Designing a minibinder against a FidL-like protein

The surface our binder covers is a stretch of beta strands and neighboring loops on a FidL-like protein from Enterobacteriaceae. The binder, 69 residues long, lays two helices across it.

The target sequence is: MTRDEQILPSTLCITKKNKTGTVALSGTWQQGNRESKSIRRNIEYTWIENYDTAHLTSKKVNKFEIMDQVDDDRLAQLIPDFYVFPEKSVSYNILKQGKHAFILSIGNRAIMHCAR

The starting binder is: DDERRELRFMLAMQINDLRELMEVARDTRRKGREGEISPEEARRQLEMLRQFMKTAIQRILDLLEEIAN

All the structures and outcomes here are computational predictions, and none has been measured experimentally. Each round mutates the best design so far, which we call the reference, and compares the result with it.

We begin in the binder's first helix with glutamate 6 to arginine. The glutamate hydrogen-bonds to the target's His113 and rests against it. After this mutation, the binder is predicted to bind more loosely, so we keep the starting design. The model cannot place the variant with confidence. Perhaps a long, positive side chain is unwelcome beside that histidine.

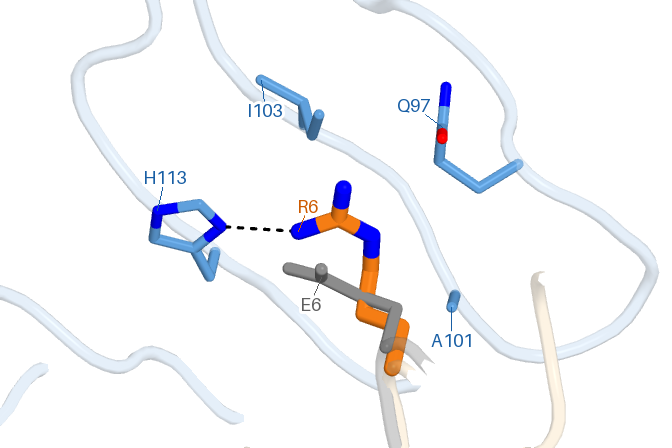
Glutamate 6 to arginine near target Ala101 and His113, with the old side chain gray, the new one orange and target residues blue. Only one of the repeated predictions is pictured each time, with dashes for its possible hydrogen bonds; some don't hold up in repeat predictions, and the text doesn't count them.

Round two takes phenylalanine 52 to asparagine, in the second helix. The ring lies against the target's Asn42, Asn62, Lys63 and Phe64. The variant is predicted to bind worse and is dropped. No reliable bound arrangement emerges, possibly because a small amide cannot cover the same surface.

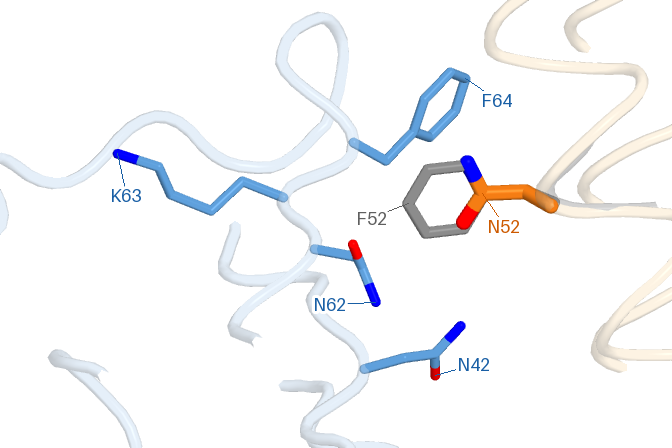
Phenylalanine 52 to asparagine, with target Asn42, Asn62, Lys63 and Phe64.

Next comes leucine 21 to tyrosine, in the first helix, where the leucine touches the target's Phe64. For this variant, we'd expect stronger binding, and it becomes the reference. The tyrosine keeps Phe64 and also reaches the target's Arg40 and Met67. That broader coverage seems to outweigh the backbone hydrogen bonds lost by the binder's Arg59.

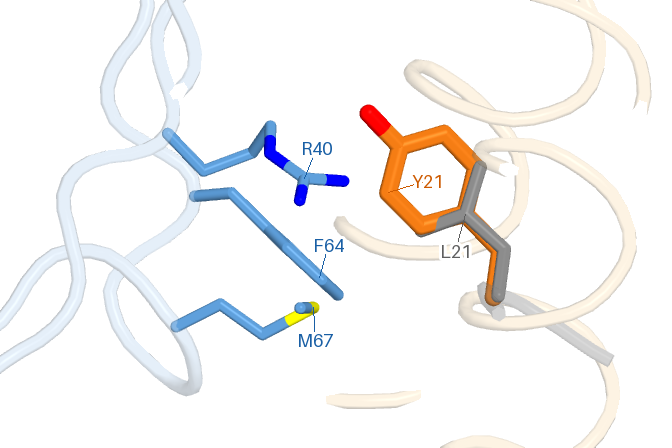
Leucine 21 to tyrosine, with target Arg40, Phe64 and Met67.

Round four is leucine 49 to alanine, in the second helix. The leucine contacts the target's Phe64 and Ile66. Set against the reference, the variant has superior computed binding, and we carry it forward. Alanine retains only Phe64, but the binder's Val24 now meets that ring too. Removing bulk may let the helices settle around it.

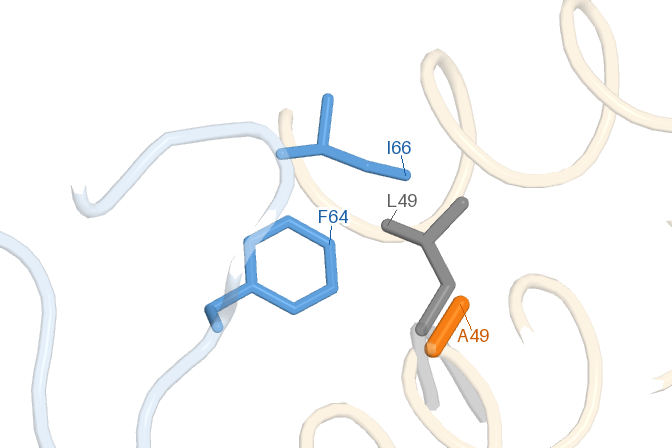
Leucine 49 to alanine, with target Phe64 and Ile66.

Next door we have methionine 48 to glutamine. The methionine lies along the target's Phe64, Glu65 and Ile66. After the mutation, the predicted affinity is higher, so we keep the glutamine. It still touches Phe64 and Glu65, and it hydrogen-bonds to the target backbone at Lys63 and Glu65. An amide probably suits this strand end because it can satisfy exposed backbone groups.

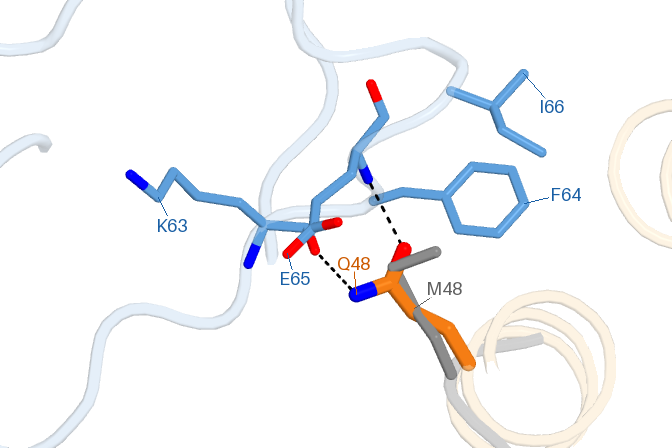
Methionine 48 to glutamine, with target Lys63, Phe64, Glu65 and Ile66.

Round six changes valine 24 to alanine, in the first helix. The valine sits against the target's Phe64 and Ile66. The binder is expected to bind about as before, and the reference stands. Alanine keeps only Phe64, and the binder's Asp17 and Tyr21 let go of the target's Arg40. A new contact between binder Gln14 and target Leu12 may partly compensate.

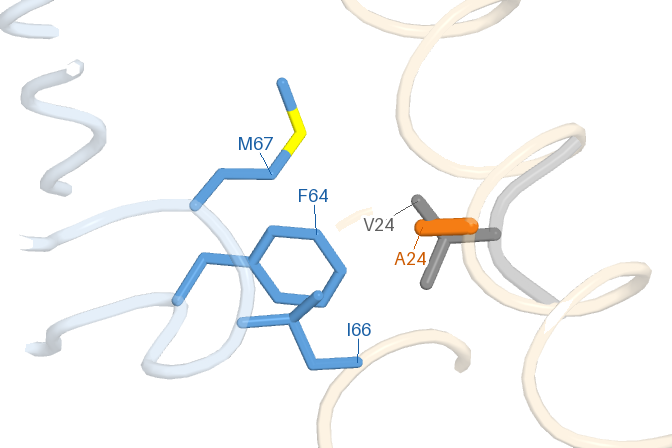
Valine 24 to alanine, with target Phe64, Ile66 and Met67.

Now consider methionine 10 to valine. This first-helix methionine reaches the target's Leu12, His113 and Cys114. The variant is predicted to bind far worse, so methionine stays. Valine touches only Leu12, which suggests that the site needs a side chain long enough to span neighboring strands.

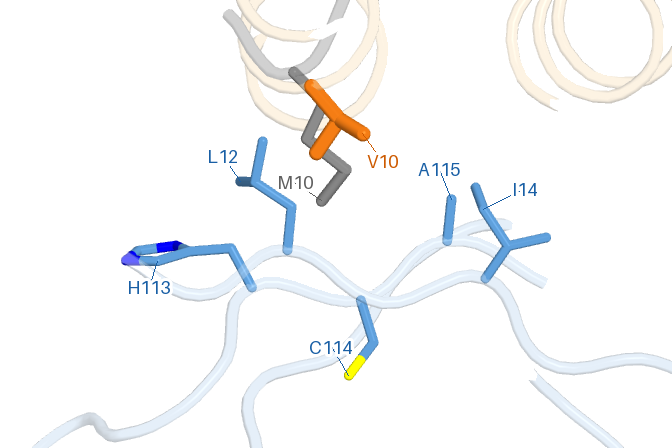
Methionine 10 to valine, with target Leu12, His113 and Cys114.

Round eight is arginine 4 to glutamine, near the binder's N-terminus, where the arginine only grazes the target's His100. We'd expect binding on par with the reference, which we retain. The glutamine finds no lasting partner, so this position probably contributes little.

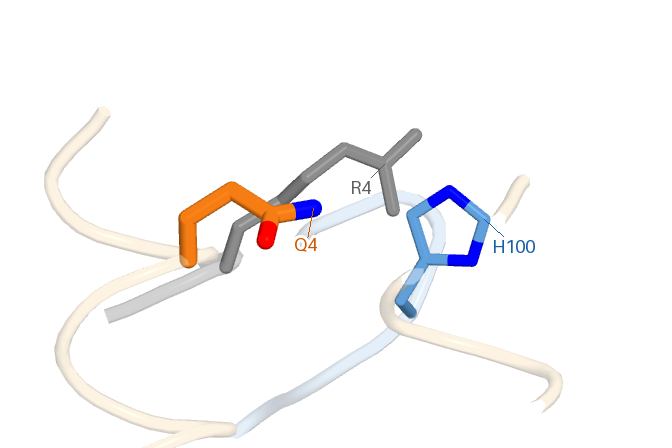
Arginine 4 to glutamine, with target His100.

Round nine repeats phenylalanine 52 to asparagine on the current reference. Here the ring touches the target's Arg41 as well as Asn42, Asn62, Lys63 and Phe64. Modelled binding proves far inferior, and we discard the variant. Again its placement is uncertain. The mutations adopted nearby apparently cannot make up for the missing ring.

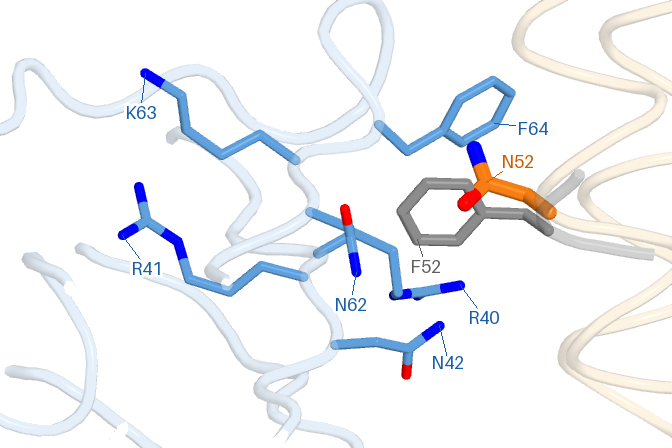
Phenylalanine 52 to asparagine, with target Arg40, Arg41, Asn42, Asn62, Lys63 and Phe64.

We move along the second helix for leucine 63 to arginine. The leucine rests on the target's Ile14. After the mutation, the predicted affinity is much lower, and we keep leucine. The arginine contacts the target's Ala115 instead, and the salt bridge from binder Asp62 to target Lys16 disappears. A charge on this greasy patch plausibly unsettles the end of the helix.

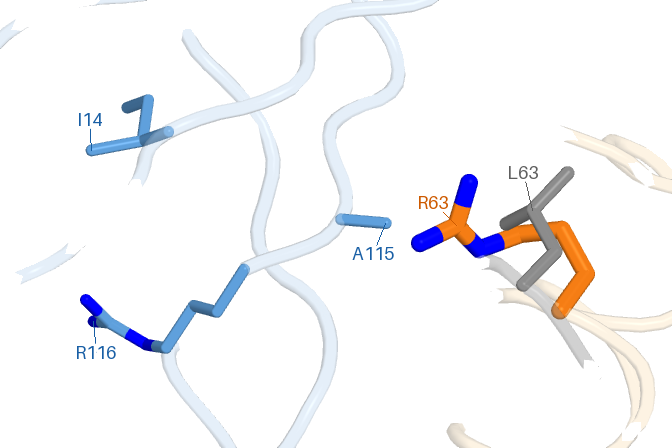
Leucine 63 to arginine, with target Ile14, Ala115 and Arg116.

Round eleven combines methionine 13 to glutamate, glutamine 45 to phenylalanine and glutamate 66 to tyrosine. On the target, the methionine touches Leu12, the glutamine touches Ile66, and the glutamate lies against His100 and hydrogen-bonds to it. After these mutations, the binder is predicted to bind tighter, and all three enter the reference. The new glutamate merely brushes the target's Ser10 and Leu12. The phenylalanine covers target Glu65 and Ile66, while the tyrosine spreads over His100, Ala115 and Arg116. The added aromatic surface may help, but we cannot credit any single mutation.

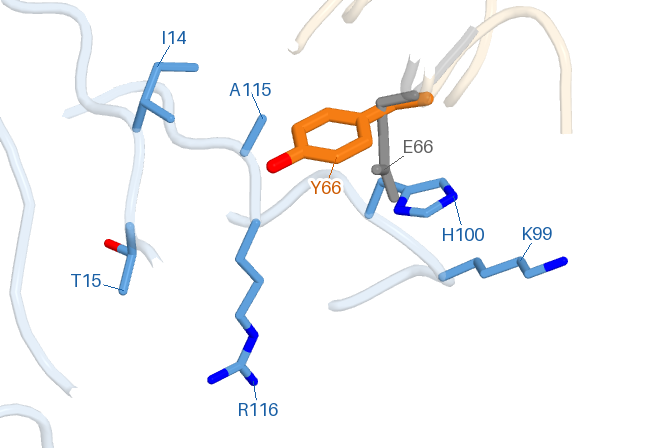
Glutamate 66 to tyrosine, with target Lys99, His100, Ala115 and Arg116.

Back in the first helix, we take leucine 7 to lysine. The leucine nestles against the target's His100 and Ala101. The variant is predicted to bind much worse and is set aside. Lysine makes no stable contact, and the binder's Glu3 loses its hydrogen bond to the backbone of target Ala101. Nonpolar packing here seems to hold the start of the helix in place.

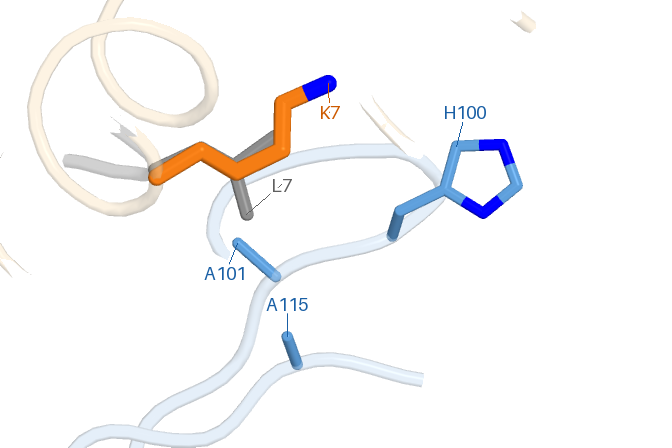
Leucine 7 to lysine, with target His100, Ala101 and Ala115.

Round thirteen combines glutamate 3 to phenylalanine, glutamate 6 to phenylalanine and glutamate 13 to arginine. The binder's Glu3 lies along the target's Gly98 to Ala101, hydrogen-bonding to the backbone. Its Glu6 bonds to target His113, and its Glu13 skims Ser10 and Leu12. We'd expect binding to match the reference, so none is adopted. Binder Phe3 keeps target Gly98 and Lys99 but forfeits the hydrogen bonds. Binder Phe6 meets target Gln97, Ala101, Ile103 and His113, while binder Arg13 bonds to Ser10 and touches Leu12. Gains and losses may cancel, though we cannot separate them.

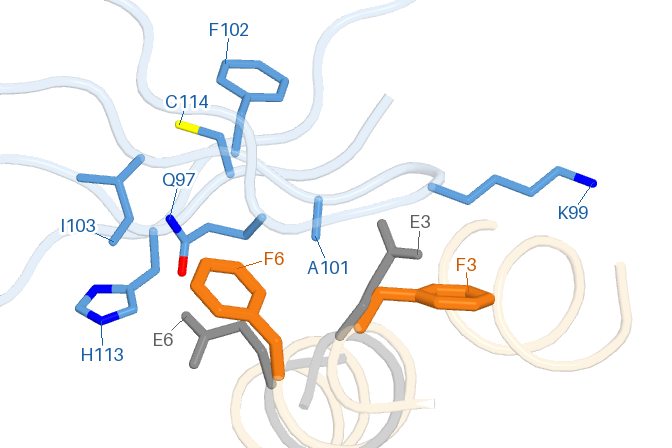
Glutamate 3 to phenylalanine and glutamate 6 to phenylalanine, with target Gln97, Lys99, Ala101, Ile103 and His113.

Then we have glutamate 6 to threonine, at the residue that hydrogen-bonds to the target's His113. Compared with the reference, its computed binding is indistinguishable, and glutamate remains. Threonine bonds to the target's Gln97 and touches Ala101 and His113. So a negative charge appears unnecessary here, and arginine's trouble more likely came from its own charge or length.

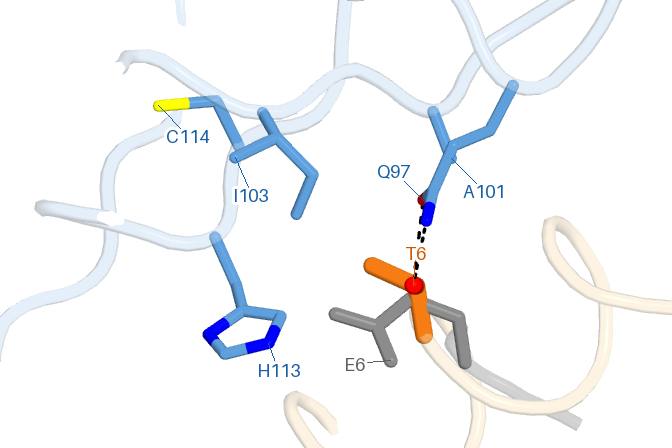
Glutamate 6 to threonine, with target Gln97, Ala101 and His113.

Round fifteen is phenylalanine 52 to histidine. The phenylalanine now spans the target's Arg40 to Asn42 and Asn62 to Phe64. After the mutation, the predicted affinity is about the same, and the reference is unchanged. Histidine still lies on Asn62, Lys63 and Phe64, and it hydrogen-bonds to the backbone of Asn62. Taken with the asparagine results, this suggests that a flat ring matters more than a purely nonpolar side chain.

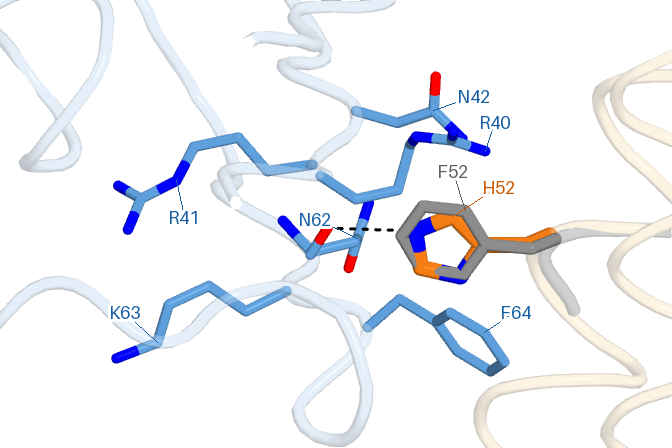
Phenylalanine 52 to histidine, with target Arg40, Arg41, Asn42, Asn62, Lys63 and Phe64.

Further along the second helix comes arginine 59 to isoleucine. The arginine touches the target's Ile14 and Ala24 and hydrogen-bonds to Thr22 and Asn42. The binder is expected to bind much as it did, so arginine stays. Isoleucine sits on the target's Leu12 and Ile14, apparently trading hydrogen bonds for nonpolar contact of similar value.

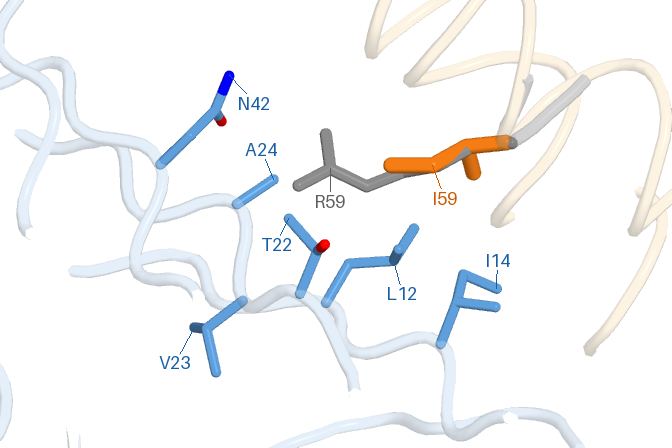
Arginine 59 to isoleucine, with target Leu12, Ile14, Thr22, Ala24 and Asn42.

Round seventeen changes arginine 44 to tyrosine. This second-helix arginine forms a salt bridge with the target's Glu65. The variant is predicted to bind about as well, and we keep the reference. Tyrosine hydrogen-bonds to Glu65 and leans against it, while the binder's Phe45 loses touch with that residue. A neutral donor seems able to stand in for the charge.

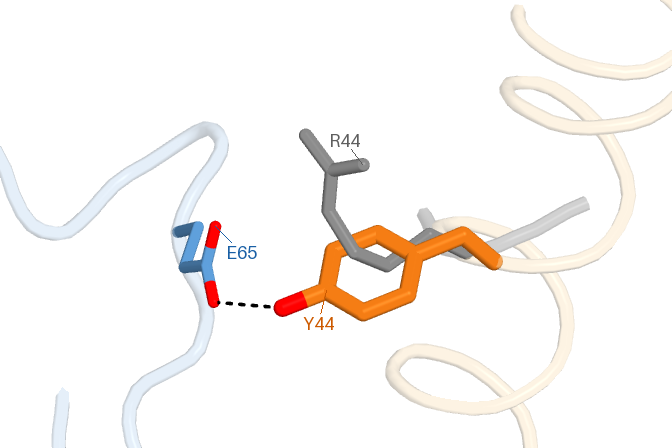
Arginine 44 to tyrosine, with target Glu65.

The best design overall is the one from round eleven, carrying Glu13, Tyr21, Phe45, Gln48, Ala49 and Tyr66. Its interface is modelled with confidence, and it is predicted to bind far better than the starting binder.

Its sequence is: DDERRELRFMLAEQINDLREYMEVARDTRRKGREGEISPEEARRFLEQARQFMKTAIQRILDLLEYIAN

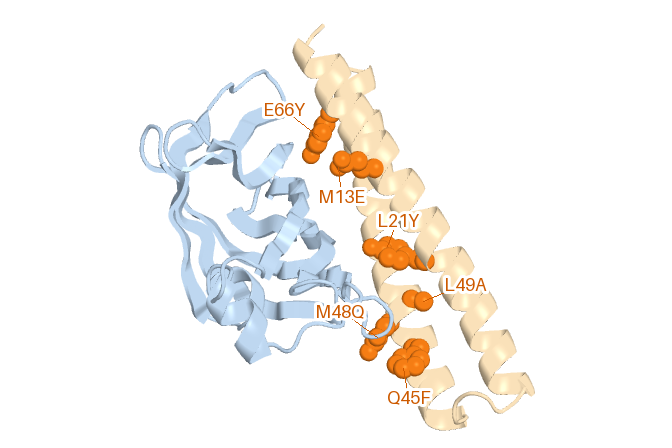
The whole final complex, with the target pale blue, the binder pale orange and side chains that differ from the start as orange spheres.

So what does this target want? Around its Phe64, the predictions favor a ring at binder position 52, either phenylalanine or histidine, and a tyrosine at 21 that also reaches the target's Arg40. They favor a small residue at 49, and a glutamine at 48 that can hydrogen-bond to the target backbone.

At the other end of the interface, they favor nonpolar side chains: binder Leu7 on target His100 and Ala101, a long Met10 reaching from target Leu12 to Cys114, and Leu63 on target Ile14. Aromatics at binder positions 45 and 66 are favored only as part of a set with Glu13.

Binder positions 4, 24, 44 and 59 tolerate the substitutions tried, and position 6 accepts threonine. The predictions argue against a long positive side chain at 6, 7 or 63, against shortening 10 to valine, and against replacing the ring at 52 with a small amide.